# Minibinder swaps against a Desulfobacterales universal stress protein

Target, a universal stress protein from Desulfobacterales (possibly one domain of it): MFKNILVPIDITKESSWTSIFPFAIAQAEKFDSKLNVMTVLDLKFVKMMNLVQADFGINAYKFPKDFRDEYMGKIEKQLEILMNERIPKNIETECFVREGKAYAEILTAAKELKADLIIIKASHQSAIKEYVLGGNSSQVMRYAKCPVLIVRNA

Starting minibinder: MEEETEEEEEKREKREESRKIMRILFDIFEILMEFPEGVVKLMQSVKKKGVPESVFDILKAIFEILAELMYIIFRLIFEVDDEMEKEEE

The predicted pose of the binder on its target:
């Protein structure tokens, strides 16, 4: 049934994973599923450095590469730690980090993993901070080739 | 046997504290990102209006200093987390 579940979260926001993990765990226990947890990063500093190099000729060869690789590696480690603490050991899990537009990376990952369920949080309560997530859940719903479970908080 | 349980509880509490510290540091980093972003927007505006090159060079130097400071701050965040993880071993 649901054997490969994709669970996008925002590791920097506790409310993101505290609301999603119970549902993901319940589904994985019921269907004996693998949970694939991902975070997508919007790296403003890297984007800014690329812009200044292109428009003004500022040499940024050192900053974008070192910053990107170190930040993504740190976040992936924190994600592993979180999953080891919050997801029961009897559930098969894997985690990874992507960079880019969240909905696009989610859809790409779902295709690569042959995910048969996506569990994603949606929120309209904080329009400024939730532009990407609110828009992301709508875009994921529109283009996903598998069922999408949208978690909403009361 | 029970000493291992207490040690695990202490390690869990340290990790929770570390995540709180990391969240605060990332929040500070995001706030500080507005400064170099502001300088870039100013550089773009000044370039379109054709001001003297000396003004542009000053803004460029300011941006480079801010970018280096942001990188140093980010590296310090990594060093704090690395030190906490070494204590777990």
């Amino acid at each position: 049934m649901f054997k490969n579940i994709l669970v996008p979260i925002d590791i920097t926001k506790e409310s993101s994973w505290t609301s999603i993990f119970p549902f993901a765990i319940a589904q994985a226990e019921k269907f004996d599923s693998k949970l694939n947890v991902m975070t997508v990063l919007d790296l403003k500093f890297v984007k800014m450095m690329n812009l200044v190099q292109a428009d003004f000729g500022i040499n940024a060869y050192k900053f974008p590469k070192d910053f990107r690789d170190e930040y993504m590696g740190k976040i992936e480690k924190q994600l592993e730690i979180l999953m080891n603490e919050r997801i029961p050991k009897n559930i098969e899990t894997e985690c990874f980090v992507r960079e880019g537009k969240a909905y696009a990376e989610i859809l790409t990952a779902a295709k690569e993993l042959k995910a048969d369920l996506i569990i994603i949080k949606a929120s309209h309560q904080s329009a400024i901070k939730e532009y990407v997530l609110g828009g992301n859940s709508s875009q994921v719903m529109r283009y996903a080739k598998c069922p999408v479970l949208i978690v909403r908080n009361a | 046997m029970e000493e291992e349980t207490e040690e695990e509880e202490e390690k869990r509490e340290k990790r929770e504290e570390s995540r709180k510290i990391m969240r605060i540091l990332f929040d500070i980093f995001e706030i500080l990102m507005e400064f170099p972003e502001g300088v870039v927007k100013l550089m773009q505006s000044v370039k379109k209006k054709g001001v003297p090159e000396s003004v542009f060079d000053i803004l460029k130097a300011i941006f480079e200093i801010l970018a280096e400071l942001m990188y140093i701050i980010f590296r310090l965040i990594f060093e704090v987390d690395d030190e906490m993880e070494k204590e777990e071993e």

All structures and binding changes here are computational predictions, not experimental observations.

## Met43Ile/Phe63Met

The starting design is the first parent, the best design so far against which a candidate is compared. Its Met43, in helix 1, touches target Phe56, while Phe63, in helix 2, lies against target Met48, Met49, Val52 and Ile58.

Predicted binding is weaker, and the candidate has no reliable pose. Methionine may fill that hydrophobic patch less well than a ring, though either swap could be responsible.

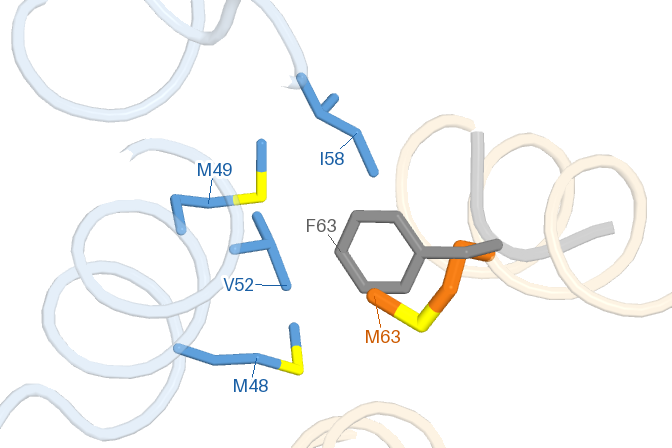
Phe63Met (old side chain gray, new orange) overlaid on the parent's pose, with target Met48, Met49, Val52 and Ile58 in blue. The close-ups each come from a single predicted structure, whose polar contacts are dashed; the text follows the consensus of the predictions, so the two can differ.

## Pro36Trp

Binder Pro36, in helix 1, rests against target Met48.

The candidate underperforms in silico, and its placement is uncertain. Proline's compact ring may suit this spot, or its backbone constraint may shape the helix in a way tryptophan cannot.

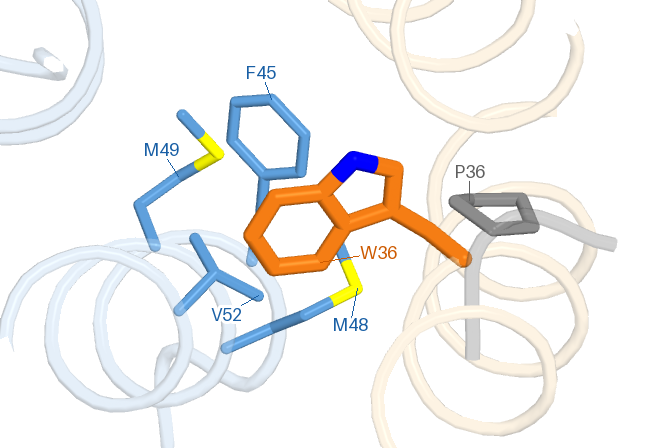
Pro36Trp overlaid on the parent's pose, near target Phe45, Met48, Met49 and Val52.

## Arg15Val/Phe78Gln

Binder Arg15 forms a salt bridge with target Glu85. Phe78, in helix 2, contacts target Glu70, Tyr71 and Lys74.

Predicted binding is about the same, so the parent stays. Val15 has no lasting contact, Gln78 keeps only Lys74, and the pose shifts. Binder Phe26 gains target Lys74 and Ile75, and Arg19 gains Ile81, which may offset these and other losses.

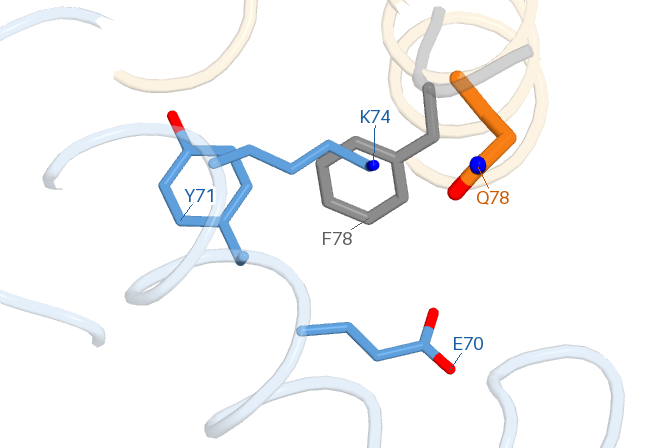
Phe78Gln beside target Glu70, Tyr71 and Lys74.

## Pro36Asn/Lys60Tyr/Glu68Met

Binder Pro36 touches target Met48, Lys60 leans on Ile58 in a target loop, and Glu68 has no stable partner.

The modelled interface deteriorates, leaving no dependable pose. Polar asparagine seems a poor neighbour for methionine, but the three effects cannot be separated.

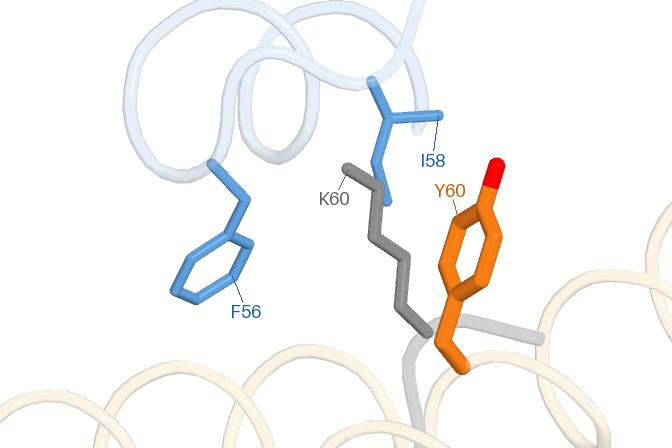
Lys60Tyr overlaid on the parent's pose, near target Phe56 and Ile58.

## Pro36Val/Glu68Lys

Valine replaces the binder proline beside target Met48, and the charge reverses at the unengaged Glu68.

The pair is expected to reduce affinity, and no clear pose emerges. Large, polar and small hydrophobic replacements for Pro36 have all accompanied losses, suggesting that proline itself matters, although only tryptophan is tested alone.

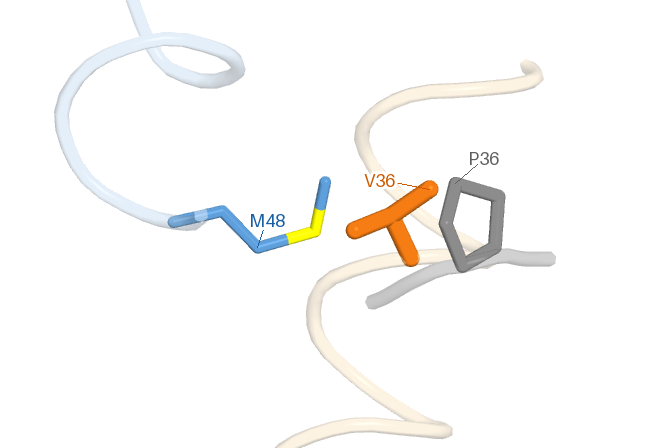
Pro36Val overlaid on the parent's pose, next to target Met48.

## Arg23Thr/Tyr71Thr/Phe74Glu

Binder Arg23 grazes target Thr12 and Glu14. In helix 2, Tyr71 contacts target Phe63, and Phe74 meets target Phe67 and Tyr71.

This candidate underperforms in silico and cannot be placed with confidence. Glu74 may be costly because it brings a charge to an aromatic surface near target Glu70, but no swap is isolated.

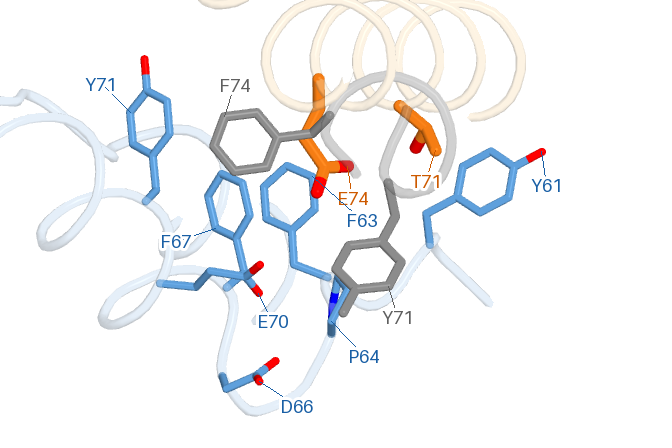
Tyr71Thr and Phe74Glu near target Tyr61, Phe63, Phe67, Glu70 and Tyr71.

## Arg23Ser/Tyr71Gly

Binder Arg23, loosely touching target Thr12 and Glu14, shrinks to serine. Binder Tyr71, against target Phe63, loses its side chain entirely.

Predicted binding is stronger, and this becomes the parent. Ser23 hydrogen-bonds to the backbone of target Thr12, and the Gly71 backbone to target Tyr61. Binder Met43, Glu64 and Met84 gain target Ile58, Ala60 and Gln78 respectively, while Asp81 loses its salt bridge to Lys74. Removing bulk plausibly lets the target's loops settle closer, though the credit belongs to the pair.

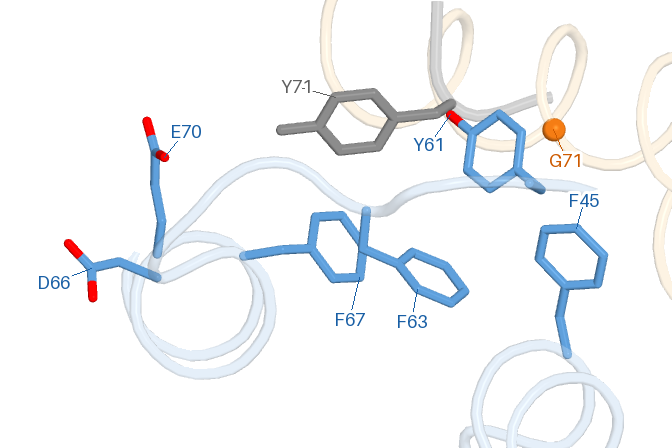
Tyr71Gly among target Phe45, Tyr61, Phe63 and Phe67.

## Gly71Leu/Glu85Asp

Binder Gly71 has its backbone hydrogen bond to target Tyr61. Binder Glu85 pairs with target Lys74 and lies along Lys77.

The swaps are expected to reduce affinity. Leu71 reaches target Phe45, Phe63, Pro64 and Phe67, but the hydrogen bond disappears, as do the Met43 and Glu64 contacts with target Ile58 and Ala60. Asp85 switches its salt bridge to Lys77. A side chain at 71 may hold the loop away, outweighing the added hydrophobic contact.

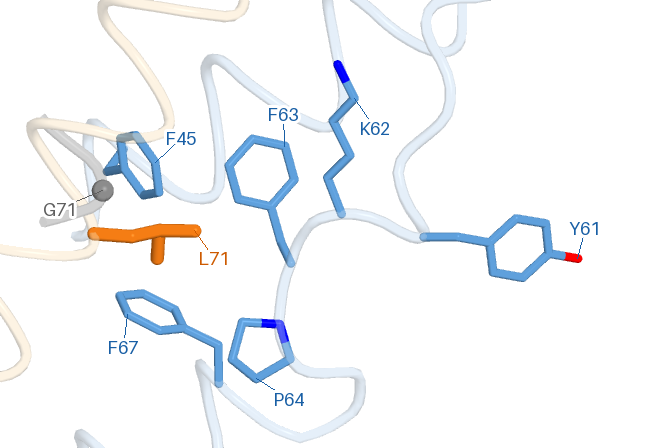
Gly71Leu with target Phe45, Tyr61, Phe63, Pro64 and Phe67.

## Glu64Lys

Binder Glu64, in helix 2, sits against Ala60 in the target's loop.

Predicted binding is far weaker, with no trustworthy pose. A contact with alanine does not explain so large an effect; the glutamate may help through its charge or by stabilising the binder.

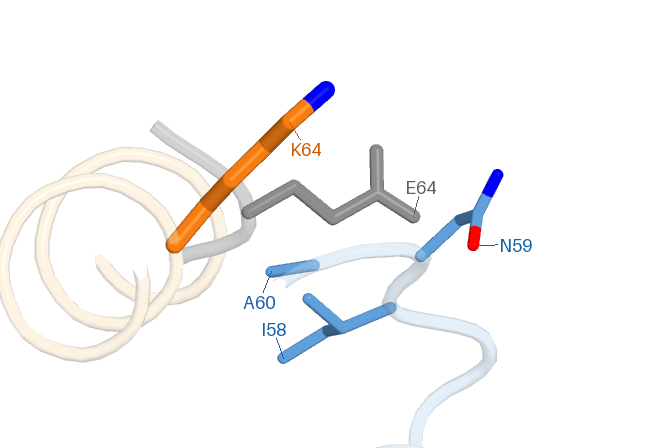
Glu64Lys beside target Ile58, Asn59 and Ala60.

## Met33Tyr

Binder Met33, in helix 1, nestles against target Lys44, Phe45 and Met48.

The candidate ties with the parent in silico and is not kept. Tyr33 preserves those contacts and hydrogen-bonds to the Lys44 backbone. Binder Glu30 gains a salt bridge to Lys44, while Phe78 loses target Glu70. Either large side chain appears to cover this patch adequately.

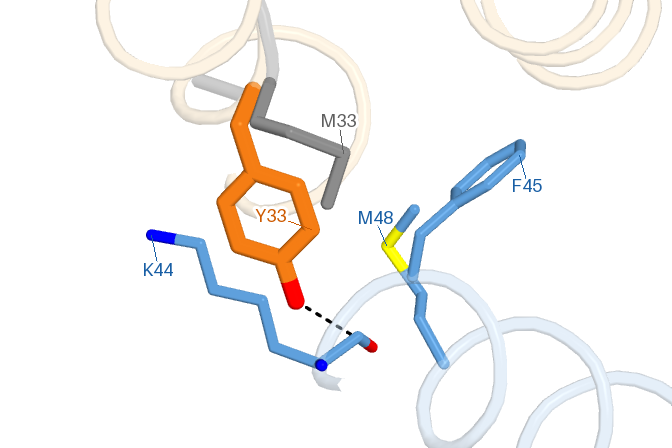
Met33Tyr against target Lys44, Phe45 and Met48.

## Arg19Gln/Phe63Met/Asp81Glu

Binder Arg19 pairs with target Glu85 but lies near the like-charged Arg86. Binder Phe63 covers target Met48, Met49, Val52, Ile58 and Ala60, and Asp81 touches Lys74.

The modelled interface deteriorates sharply, and the pose becomes unreliable. Phe63Met again accompanies a loss, which hints that the ring matters, though removing Arg19's salt bridge could also contribute.

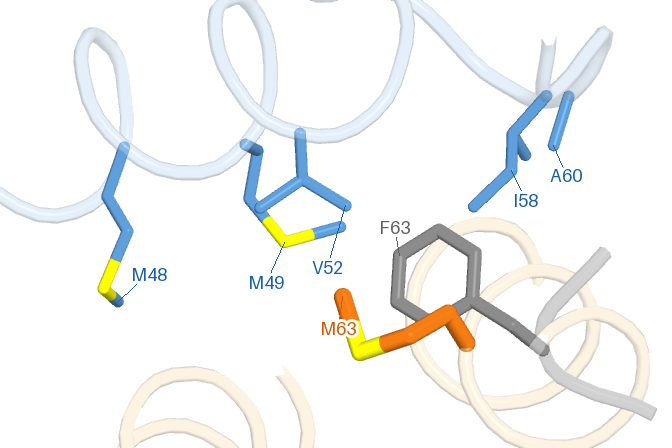
Phe63Met with target Met48, Met49, Val52, Ile58 and Ala60.

## Asp81Tyr

Binder Asp81, toward the end of helix 2, touches target Lys74 without forming a salt bridge in this parent.

The swap is expected to enhance affinity and is carried forward. Tyr81 spreads across target Tyr71, Lys74, Ile75 and Gln78. Its ring probably buries nonpolar surface on this helix that the short, charged aspartate leaves exposed.

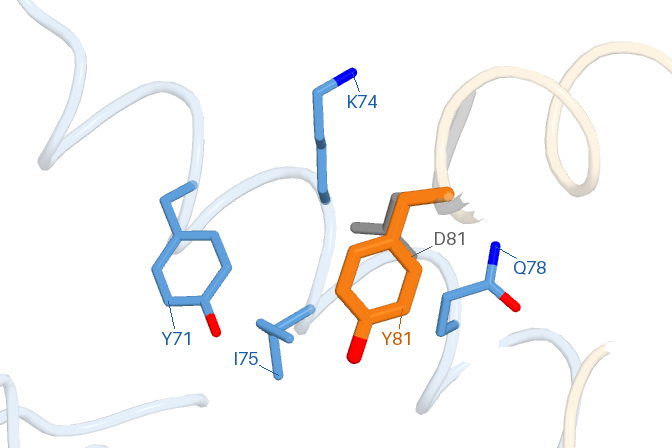
Asp81Tyr against target Tyr71, Lys74, Ile75 and Gln78.

## Arg75Asp

Binder Arg75, in helix 2, only brushes target Tyr61.

Predicted binding is essentially unchanged, and the parent stands. Asp75 contacts Tyr61 and hydrogen-bonds to it, but binder Phe63 loses target Ala60 and Phe74 loses target Tyr71. The gain and losses may cancel.

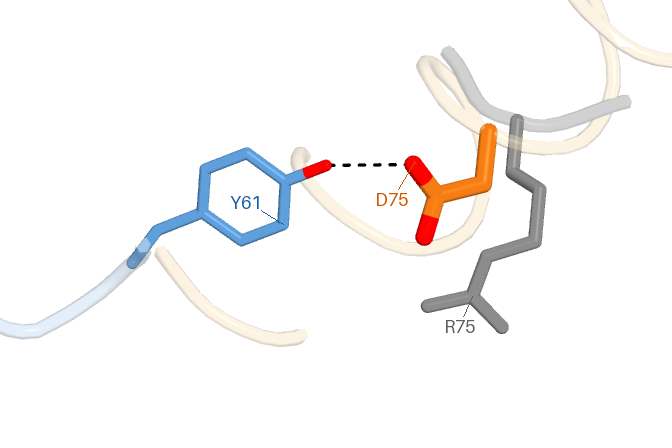
Arg75Asp next to target Tyr61.

## Glu68Gln/Phe74Gln/Arg75Asp

Binder Glu68 skims target Ala60 and Tyr61, Phe74 contacts target Phe67 and Tyr71, and Arg75 lightly touches Tyr61.

The candidate outperforms the parent in silico and replaces it. Gln68 grazes Ala60, Gln74 keeps both aromatic partners, and Asp75 hydrogen-bonds to Tyr61. Binder Phe63 loses target Ala60, and Glu85 its bridge to Lys74.

Since Arg75Asp alone changes little, the gain probably needs one or both glutamines, though the contacts do not show why. Unlike the earlier glutamate at 74, glutamine meets the rings without a charge.

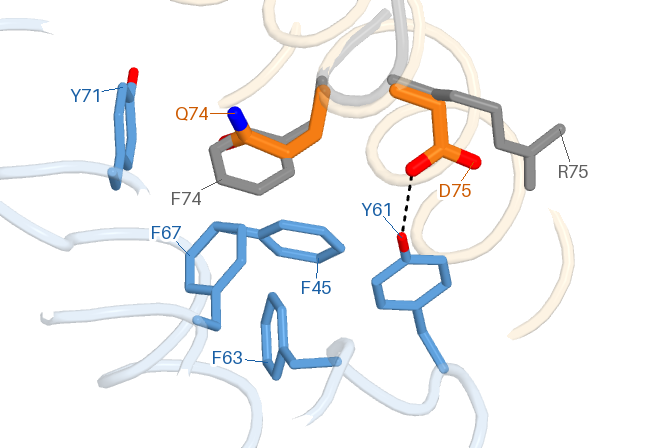
Phe74Gln and Arg75Asp near target Phe45, Tyr61, Phe63, Phe67 and Tyr71.

## Glu30Asp/Met33Ser/Phe56Tyr

Binder Glu30 forms a salt bridge with target Lys13, and Met33 covers target Lys44, Phe45 and Met48. Binder Phe56 meets the target's own Phe56.

Predicted binding is much weaker. Asp30 and Tyr56 keep their partners, but Ser33 has no steady contact. Binder Met43, Gln44 and Lys47 also lose their links to target Ile58, Asp55 and Phe56 respectively. Met33Ser is the likeliest cause, since serine cannot cover the patch as methionine and tyrosine do.

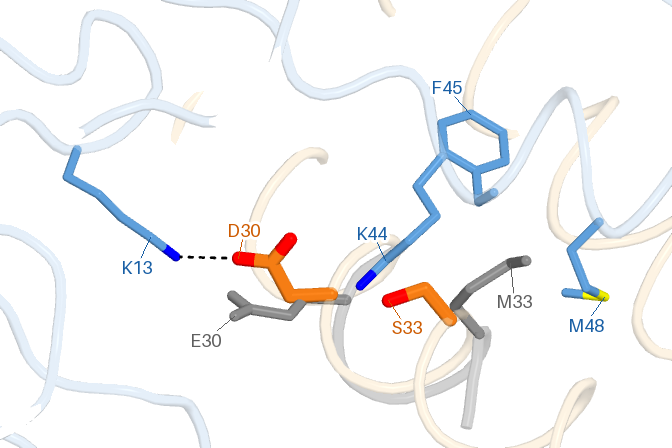
Met33Ser and Glu30Asp with target Lys13, Lys44, Phe45 and Met48.

## Glu64Ser/Ala67Phe

Binder Glu64 rests on target Ala60. One turn along, Ala67 makes faint contact with target Phe45, Met49, Ala60 and Tyr61.

The modelled interface deteriorates badly. Ser64 only skims Ile58 and Ala60, while Phe67 presses against target Met49, Val52 and Gln53. Helix 1 loses contacts with target Lys13, Lys44 and Met48. The ring may wedge the partners apart, but losing Glu64 could itself be costly, as Glu64Lys suggests.

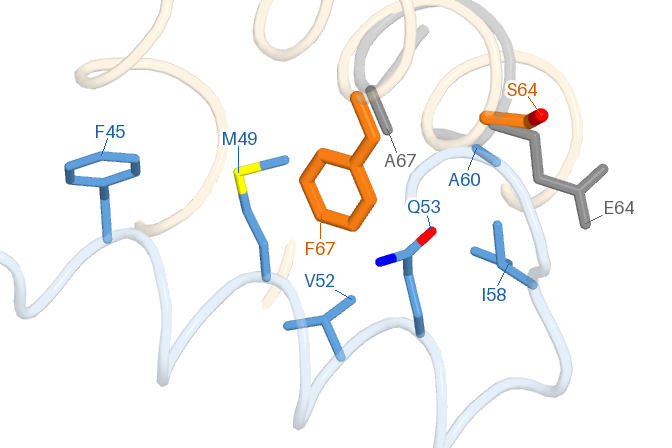
Ala67Phe and Glu64Ser among target Phe45, Met49, Val52, Gln53, Ile58 and Ala60.

## Gln44Arg/Phe63Tyr

Binder Gln44 hydrogen-bonds to target Asp55 and touches Phe56. Binder Phe63 sits among target Met48, Met49, Val52 and Ile58.

The candidate underperforms in silico and is set aside. Arg44 forms a salt bridge with Asp55, and binder Glu37 gains one with Lys44. However, Tyr63 loses Met49 and binder Met43 loses Ile58. A hydroxyl may fit this hydrophobic site poorly, though neither swap is tested alone.

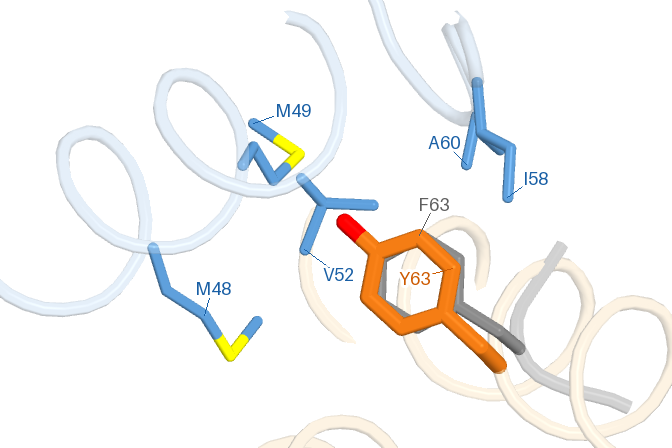
Phe63Tyr with target Met48, Met49, Val52, Ile58 and Ala60.

## The resulting design

The best design carries Arg23Ser/Glu68Gln/Tyr71Gly/Phe74Gln/Arg75Asp/Asp81Tyr. Its predicted binding is far stronger than the starting design's, and its interface is modelled with confidence.

Final sequence: MEEETEEEEEKREKREESRKIMSILFDIFEILMEFPEGVVKLMQSVKKKGVPESVFDILKAIFEILAQLMGIIQDLIFEVYDEMEKEEE

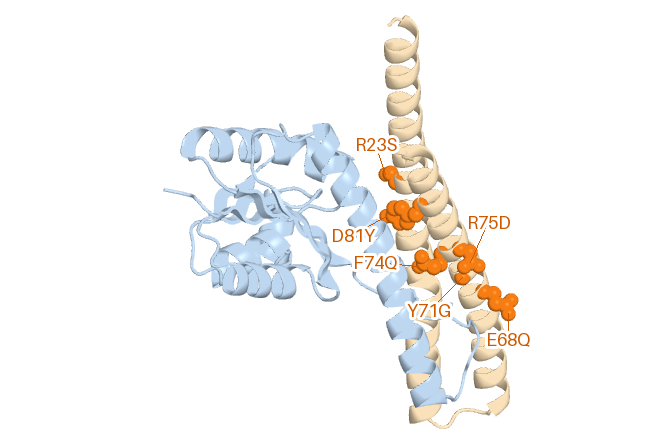
The final complex, with the target pale blue, the binder pale orange and side chains that differ from the start as orange spheres.

## What the target wants

The predictions favor hydrophobic cover over target Phe45, Met48, Met49, Val52, Phe56 and Ile58. The binder supplies it with Phe63, Pro36 and a large residue at 33, supported by Phe29, Val40, Met43, Phe56 and Met70. Every candidate replacing Pro36 or Phe63 underperforms in silico, although most carry other swaps too.

Near the target loop holding Ala60 and Tyr61, the predictions favor leaving room, with binder Gly71 and Ala67, and keeping Glu64. Along the target helix from Phe67 to Gln78, they favor tyrosine at binder position 81 and accommodate neutral Gln74, with Asp75 hydrogen-bonding to nearby Tyr61. Salt bridges line the edges: binder Arg15 and Arg19 to target Glu85, Asp27 and Glu30 to Lys13, and Asp82 to Lys74.

The clearest binder swaps to avoid are Glu64Lys and Pro36Trp. Evidence from combined swaps also argues against bulk at 67 or 71, a small polar residue at 33 and glutamate at 74. An extra hydrogen bond or salt bridge does not by itself ensure stronger predicted binding.